# Nanobody mutations at the interface with Pantoea GspS

Target, the type II secretion system pilot lipoprotein GspS from an unclassified Pantoea: MKMTNRLRTCVFVFLATALSGCQQHPPAKTLQPQQLNQLSALVAGSNWTRDYCQRSDIPDQQTLMRGALGQAKTRGWNTAQIEPQMLSNAINQRYAALTKDNQTNAQKCAALNVAIAPFLSHMRG

Starting nanobody (both chains are numbered sequentially): QVQLVESGGGLVQAGGSLRLSCTASGYTSGIDLEAWYRQAPGKERELVAAILFTGYTYYADSVKGRFTISRDNTKNTVSLQMDSLKPEDTAVYYCNAQIRSGSFVLFDDFWGQGTQVTVSS

Computed backbone of the complex, before any changes:
């Protein structure tokens, strides 16, 4: 009487521990690596602009991450496979690379303010 | 000028192996993403495998467990090890790189000329 235990454990342990992780069937596609690259760049660039370019109007990282994922969903990207730690790690590594880049802070701020403006303007949606 | 040069393609029997390599040159900033695409006759180009600058890897479902992407930063080379090859893997394989533009959040795409892989039954 052990065969039913394996099947029920997968299905019903799911109910006690967020079943959606084991039995998730929305039309989920693996996040394309280009999408992860773009999302991490936008959030890291926005973080850096907030911290170094006197843009205190730019919200915290968690808000930026939710905004980036929201915009991805409106474009038809499948975000269900994005693990928050995977995105956070990419953001943090890109932020560090931006800080170490040889350009002056003024040069970085000029480029970043232009590049992130469309993202920030649509983030509230 | 950025150049991507593929090598390692050829003819192999089903169940065999090939290793593709892509060497990048002529760039001044880091490469943020490297990928392999393939295009079979009459089909659209599809993403096969990718590696981000973070080390994150992606594989298409059709190649998981058979293909392995890796990067050698000392040689500026990305490789695709292809094992247990099937006739349906027959295609032109293209190397792709995304290289950061001066805006820090936008990327330029670069492509190699492609290398033919033919898997006979």
């Amino acid at each position: 009487m052990k065969m039913t235990n394996r099947l029920r454990t997968c299905v019903f342990v799911f109910l006690a521990t967020a079943l959606s992780g084991c039995q998730q069937h929305p039309p989920a596609k693996t996040l394309q690596p280009q999408q992860l690259n773009q999302l991490s760049a936008l959030v890291a660039g926005s973080n850096w602009t907030r911290d170094y370019c006197q843009r205190s109007d730019i919200p915290d990282q968690q808000t930026l991450m939710r905004g980036a994922l929201g915009q991805a969903k409106t474009r038809g990207w499948n975000t269900a496979q994005i693990e928050p730690q995977m995105l956070s790690n990419a953001i943090n590594q890109r932020y560090a690379a931006l800080t170490k880049d040889n350009q002056t802070n003024a040069q970085k701020c000029a480029a970043l303010n232009v590049a992130i403006a469309p993202f920030l303007s649509h983030m509230r949606g | 000028q950025v150049q991507l040069v593929e090598s390692g393609g050829g003819l192999v029997q089903a169940g065999g192996s090939l290793r593709l390599s892509c060497t990048a040159s002529g760039y001044t900033s880091g490469i943020d993403l490297e990928a392999w695409y393939r295009q079979a006759p009459g089909k659209e180009r599809e993403l096969v495998a990718a590696i981000l600058f973070t080390g994150y890897t992606y594989y298409a479902d059709s190649v998981k467990g058979r293909f392995t992407i890796s990067r050698d930063n000392t040689k500026n080379t990305v490789s695709l090890q292809m094992d247990s090859l099937k006739p349906e893997d027959t295609a032109v394989y293209y190397c792709n790189a995304q290289i950061r533009s001066g805006s820090f959040v936008l990327f330029d795409d670069f492509w190699g000329q492609g290398t033919q892989v033919t898997v006979s039954s």

All structures, and all judgements of whether binding rises, falls or holds, are computed rather than measured.

## Y56L + V105I

The starting design is the reference. Its CDR2 residue Y56 rests against target L36 and M86. V105, in CDR3, contacts target A41, L42 and A115 and makes a backbone hydrogen bond to Q38.

The predicted effect on binding is neutral. In a shifted pose, I105 keeps those contacts and adds target G45 and L112, while L56 only grazes target Q93. Gain and loss may cancel, and neither mutation is kept.

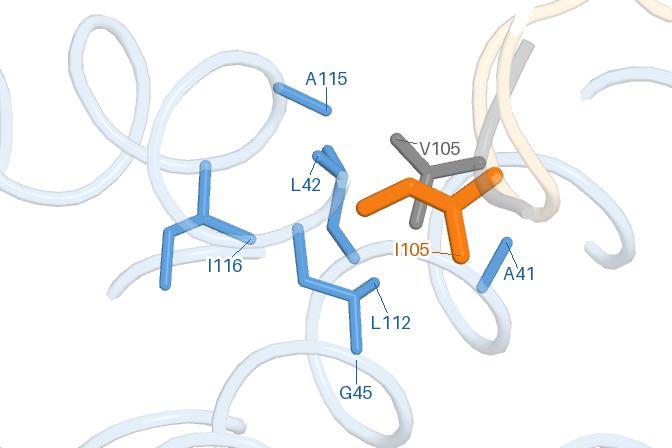
V105I beside target A41, L42, G45, L112 and A115, with the old side chain gray, the new one orange and target residues blue. Here and below, any dashes link polar atoms that lie close in one sampled model; some don't hold up in repeat predictions, and the text doesn't count them.

## F107I

F107, in CDR3, lies against target N37, A41 and R94. We expect this candidate to bind on par with the reference. The pose shifts, and I107 contacts target N37 and Q38, suggesting that a ring is dispensable here. The reference stands.

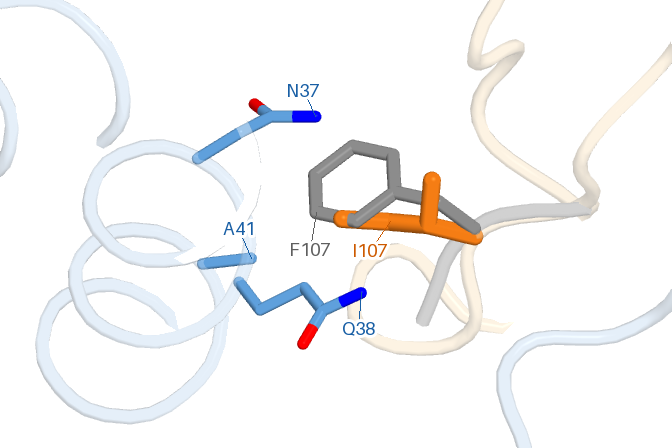
F107I with target N37, Q38 and A41, the old binder overlaid on the new pose.

## S103K

S103, in CDR3, brushes target A111, L112 and A115. Lysine here is predicted to weaken binding and is dropped. No reliable pose emerges, but a long, charged side chain may suit this nonpolar surface poorly.

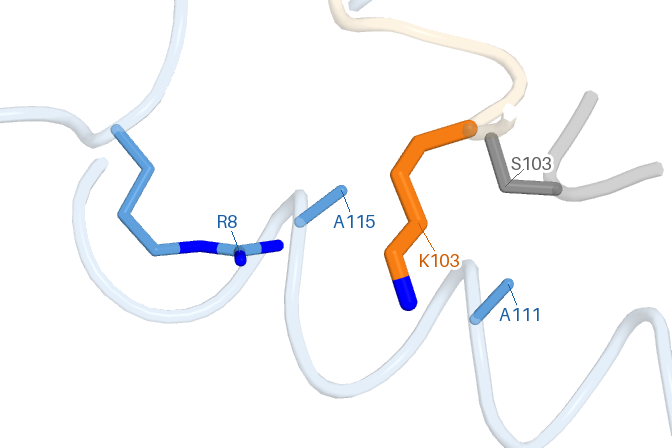
S103K with target R8, A111 and A115.

## V105W

Binder V105 sits among target A41, L42 and A115. With tryptophan, predicted affinity sinks far below the reference, and the binder's placement is uncertain. A pocket that accepts valine or isoleucine is probably too small for an indole. Valine stays.

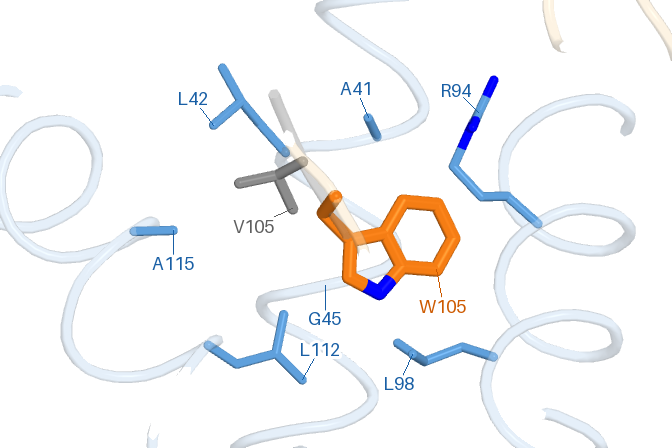
V105W overlaid on the earlier pose, with target A41, L42, G45, L112 and A115.

## D32T

D32, in CDR1, forms a salt bridge with target R94. The computed outlook for threonine is negative, and it is not kept. The complex cannot be modelled reliably; losing the charge that pairs with R94 is a likely cause.

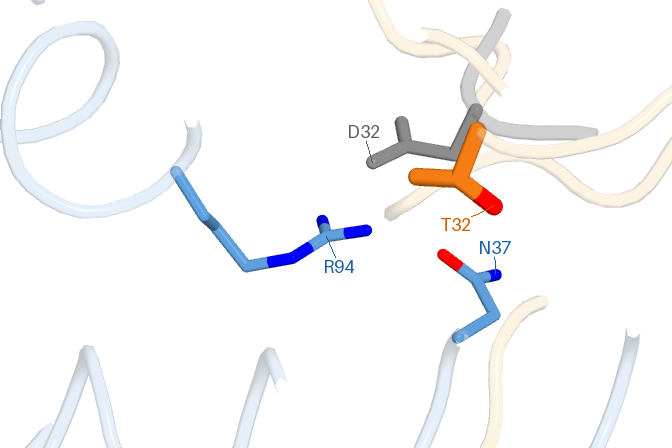
D32T overlaid on the earlier pose, with target N37 and R94.

## D32E + F104I

Binder D32 pairs with target R94, while F104, in CDR3, spans target L98, D101, Q103, K108, A111 and L112. We expect stronger binding from this candidate, which becomes the reference.

E32 preserves the salt bridge, and I104 retains only target L98 and L112. As the pose shifts, binder Y37 and N96 gain hydrogen bonds to target Q32 and Q34, respectively. Glutamate's longer reach may permit this adjustment, but neither mutation can be credited separately.

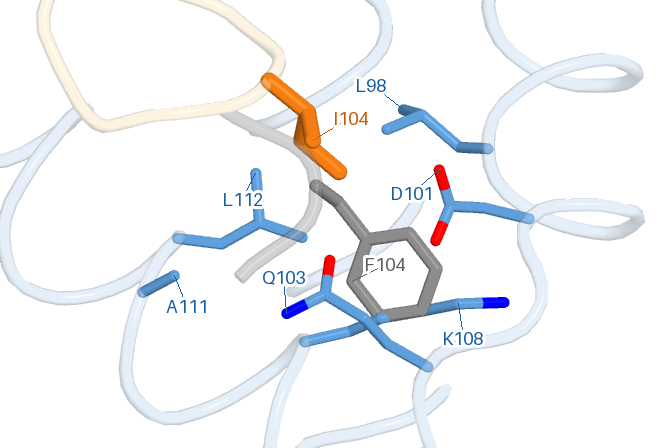
F104I with target L98, D101, Q103, K108, A111 and L112.

## Q98E + L106G

In CDR3, Q98 hydrogen-bonds to target N37 and the Q34 backbone, and L106 contacts target A115. The pair is predicted to weaken binding greatly, yields no dependable pose and is discarded. Glutamate cannot donate hydrogen bonds as glutamine does, and glycine may loosen the loop. Either could be responsible.

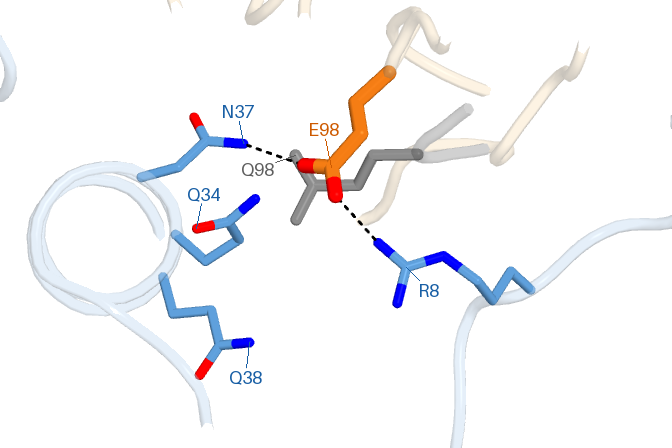
Q98E with target Q34, N37 and Q38.

## I104Y

Binder I104 touches target L98 and L112. With tyrosine, predicted affinity rises above the reference. Y104 additionally reaches target K108 and A111 and hydrogen-bonds to D101. A ring with a polar tip appears to suit this hydrophobic patch and its charged rim. The candidate becomes the reference.

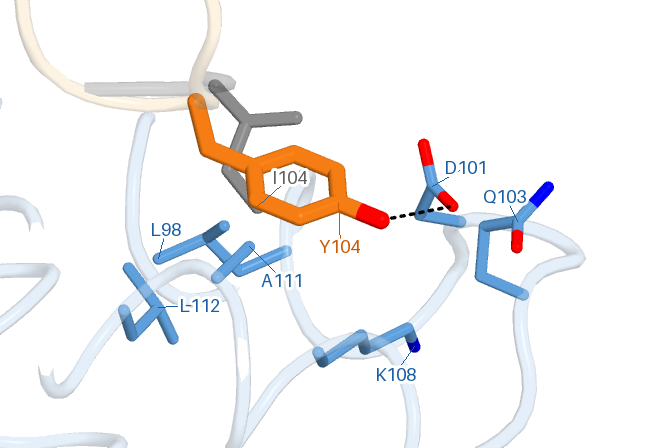
I104Y with target L98, D101, K108, A111 and L112.

## E32S + G102S

Binder E32 holds the salt bridge to target R94; G102, in CDR3, has no persistent target contact. The computed outlook is strongly negative, and both mutations are dropped. The binder adopts a different pose, with S32 skimming target Q38 and S102 skimming R94. Loss of the acid is a plausible cause, although G102S may contribute.

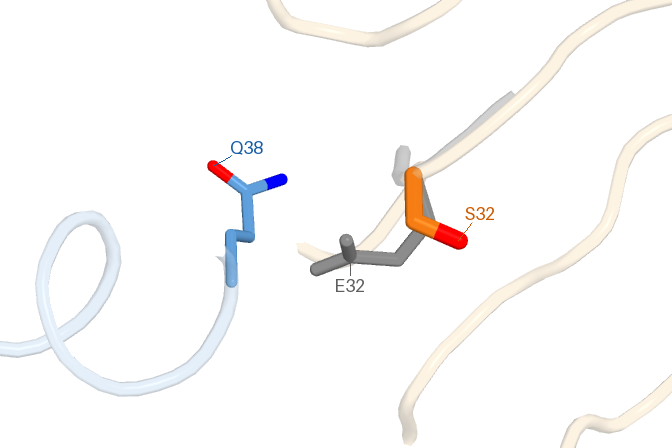
E32S with target Q38, the old binder overlaid on the new pose.

## R100L + L106T

In CDR3, R100 lies close to the similarly charged target R94, and L106 rests on target A115. We expect this candidate to bind far more strongly, and it becomes the reference.

The new side chains make only glancing contact, L100 with target A41 and T106 with Q38. The pose shifts so that binder E34 hydrogen-bonds to target N37, and binder L47 and L52 meet target L31. Relief of charge repulsion is a plausible explanation, though the two mutations are not separated.

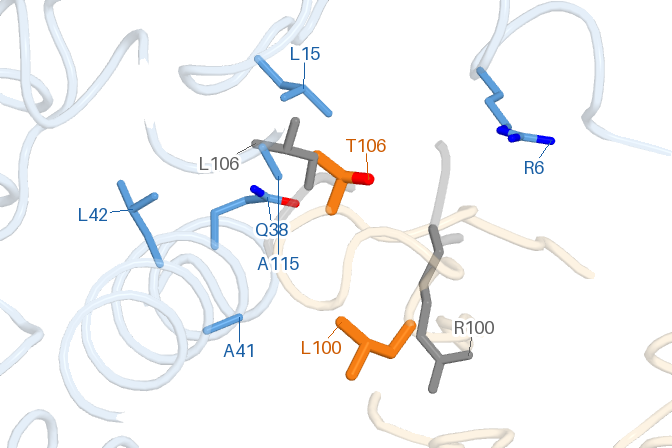
R100L + L106T with target Q38, A41, L42 and A115.

## A50P + L100F

A50, in CDR2, lightly touches target P33, and binder L100 grazes target A41. Together the mutations are predicted to weaken binding greatly, so neither is kept. P50 sits against target P33, but F100 finds no steady partner, and the shifted binder loses its L47 and L52 contacts with target L31. Proline may distort its strand, or the ring may fit poorly.

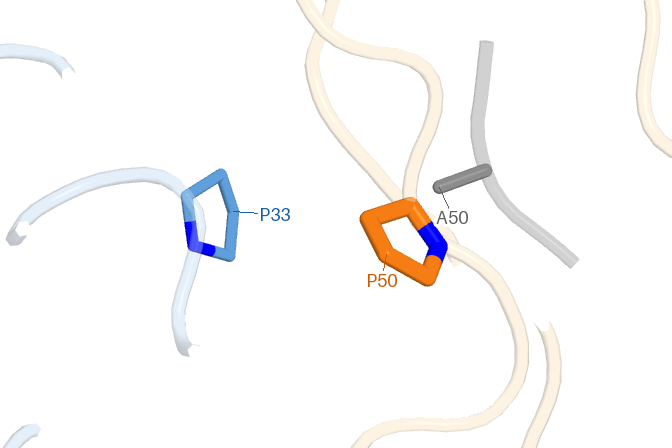
A50P with target P33.

## Y56R + D108N

Binder Y56 contacts target M86, while D108, in CDR3, has no lasting target contact. Predicted affinity falls far below the reference, which is retained.

R56 still meets target M86, and N108 remains unengaged. The pose shifts, losing binder E34's bond to target N37 and the leucine contacts with target L31. Local contacts do not explain this. Both mutations make the binder more positive, which may be unfavorable.

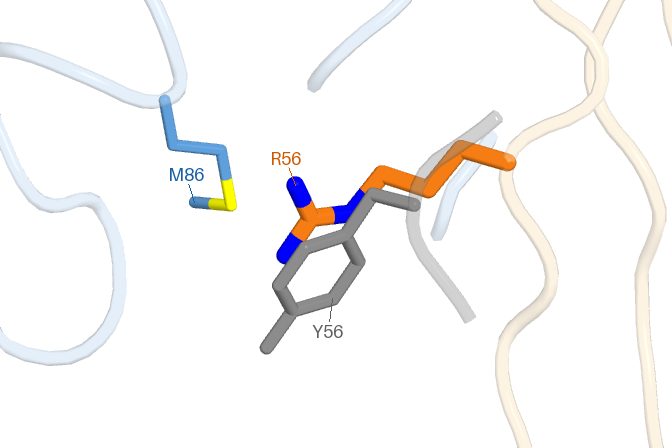
Y56R with target M86.

## Y56W

Binder Y56 lies against target M86. The computed outlook for tryptophan is strongly negative, and tyrosine stays. No trustworthy pose is obtained, but the larger ring may not fit against this helix.

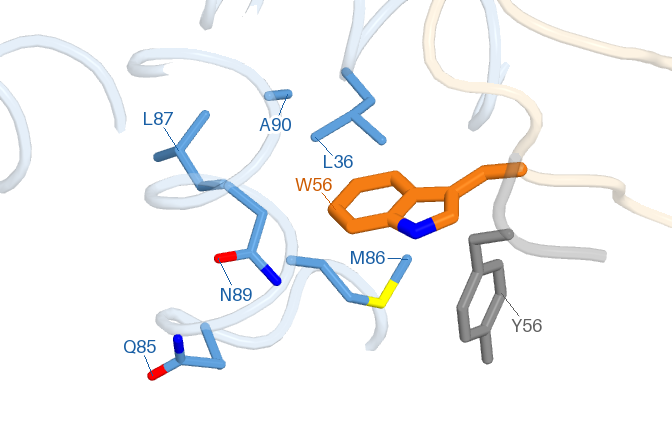
Y56W with target L36, M86, N89 and A90.

## F53Y + Y104L

F53, in CDR2, rests on target Q93 and R94. Binder Y104 covers the patch around target L98 and hydrogen-bonds to D101. We expect far weaker binding from this candidate, which has no reliable pose and is discarded. Leucine forfeits the ring and hydroxyl, but the loss cannot be assigned to it, since F53Y is also present.

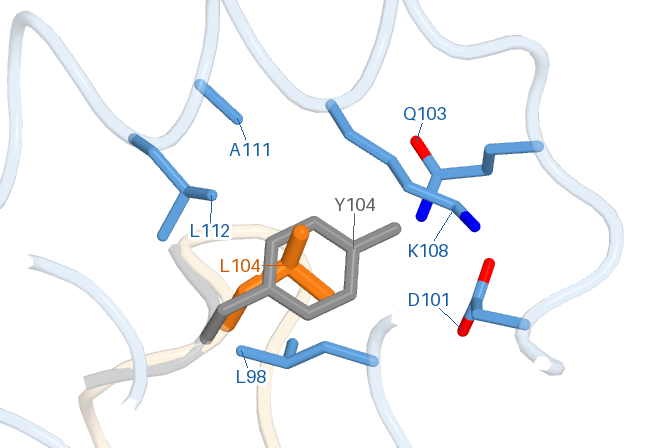
Y104L with target L98, D101, K108, A111 and L112.

## E32N

Binder E32 pairs with target R94. Asparagine is predicted to weaken binding greatly and is not kept. In a different pose, N32 only brushes target Q38 and A115. Together with the threonine and serine candidates, this suggests that the position needs a negative charge and that polarity alone is insufficient.

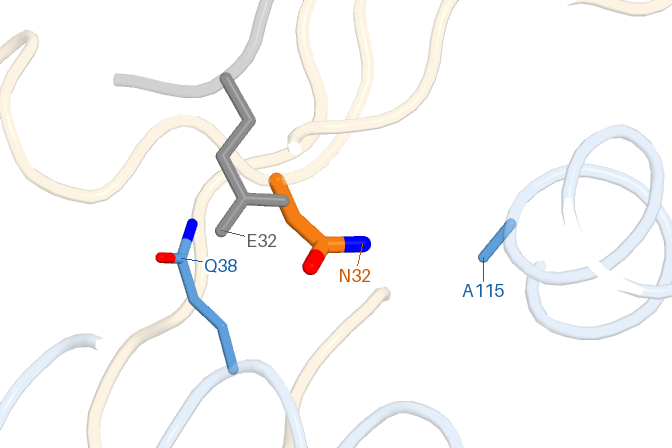
E32N with target Q38 and A115, the old binder overlaid on the new pose.

## F53Y

Binder F53 contacts target Q93 and R94. With tyrosine alone, predicted affinity drops far below the reference, so phenylalanine stays.

Y53 gains hydrogen bonds to target R94 and the A90 backbone. However, the pose shifts, binder E34 loses its bond to target N37, and binder L52 and Y58 leave target L31. Accommodating the hydroxyl may cost more than it gains. This mutation could also account for the predicted loss with F53Y + Y104L.

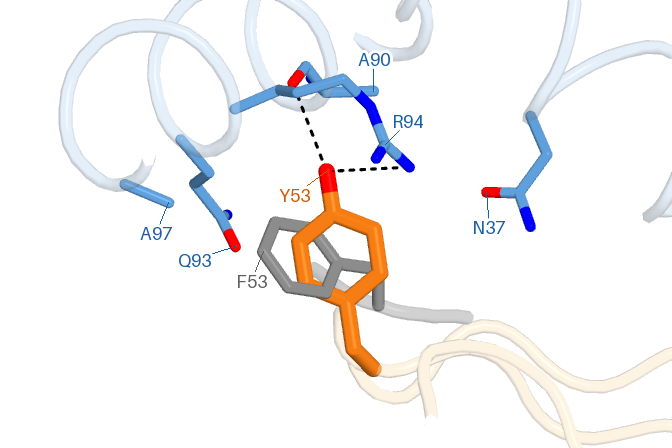
F53Y with target A90, Q93, R94 and A97.

## Final design

The best design carries D32E + R100L + F104Y + L106T. Its interface is modelled with confidence, and it is predicted to bind far more strongly than the starting nanobody.

Final sequence: QVQLVESGGGLVQAGGSLRLSCTASGYTSGIELEAWYRQAPGKERELVAAILFTGYTYYADSVKGRFTISRDNTKNTVSLQMDSLKPEDTAVYYCNAQILSGSYVTFDDFWGQGTQVTVSS

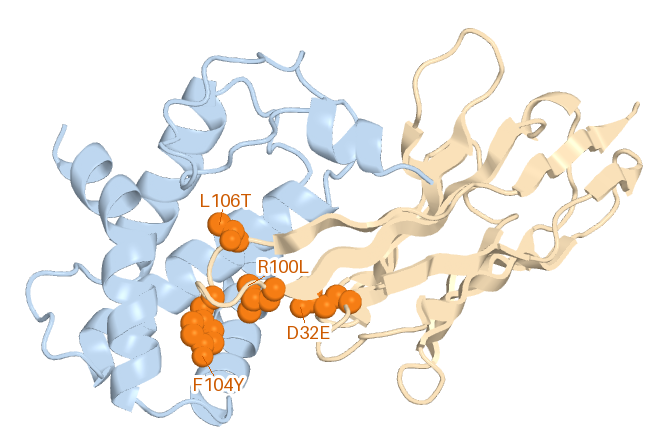
The final complex, with the target pale blue, the binder pale orange and side chains that differ from the start as orange spheres.

## What the predictions favor against GspS

Around target R94, the predictions favor an acid at binder position 32, phenylalanine at 53 and, with less certainty, leucine over arginine at 100. In CDR3, they favor tyrosine at 104 to cover target L98 and L112 while bonding to D101, and a compact aliphatic residue at 105 for the A41, L42 and A115 pocket. Position 107 appears to accept phenylalanine or isoleucine.

The best model also relies on hydrogen bonds from binder E34, Y37, N96 and Q98 to target Q34 and N37. Binder L47, L52 and Y58 supply hydrophobic contact around target L31, and Y56 covers target M86.

The predictions disfavor neutral residues at binder position 32, lysine at 103, tryptophan at 56 or 105, and tyrosine at 53. They also caution against new local contacts that displace the binder from target L31 and N37.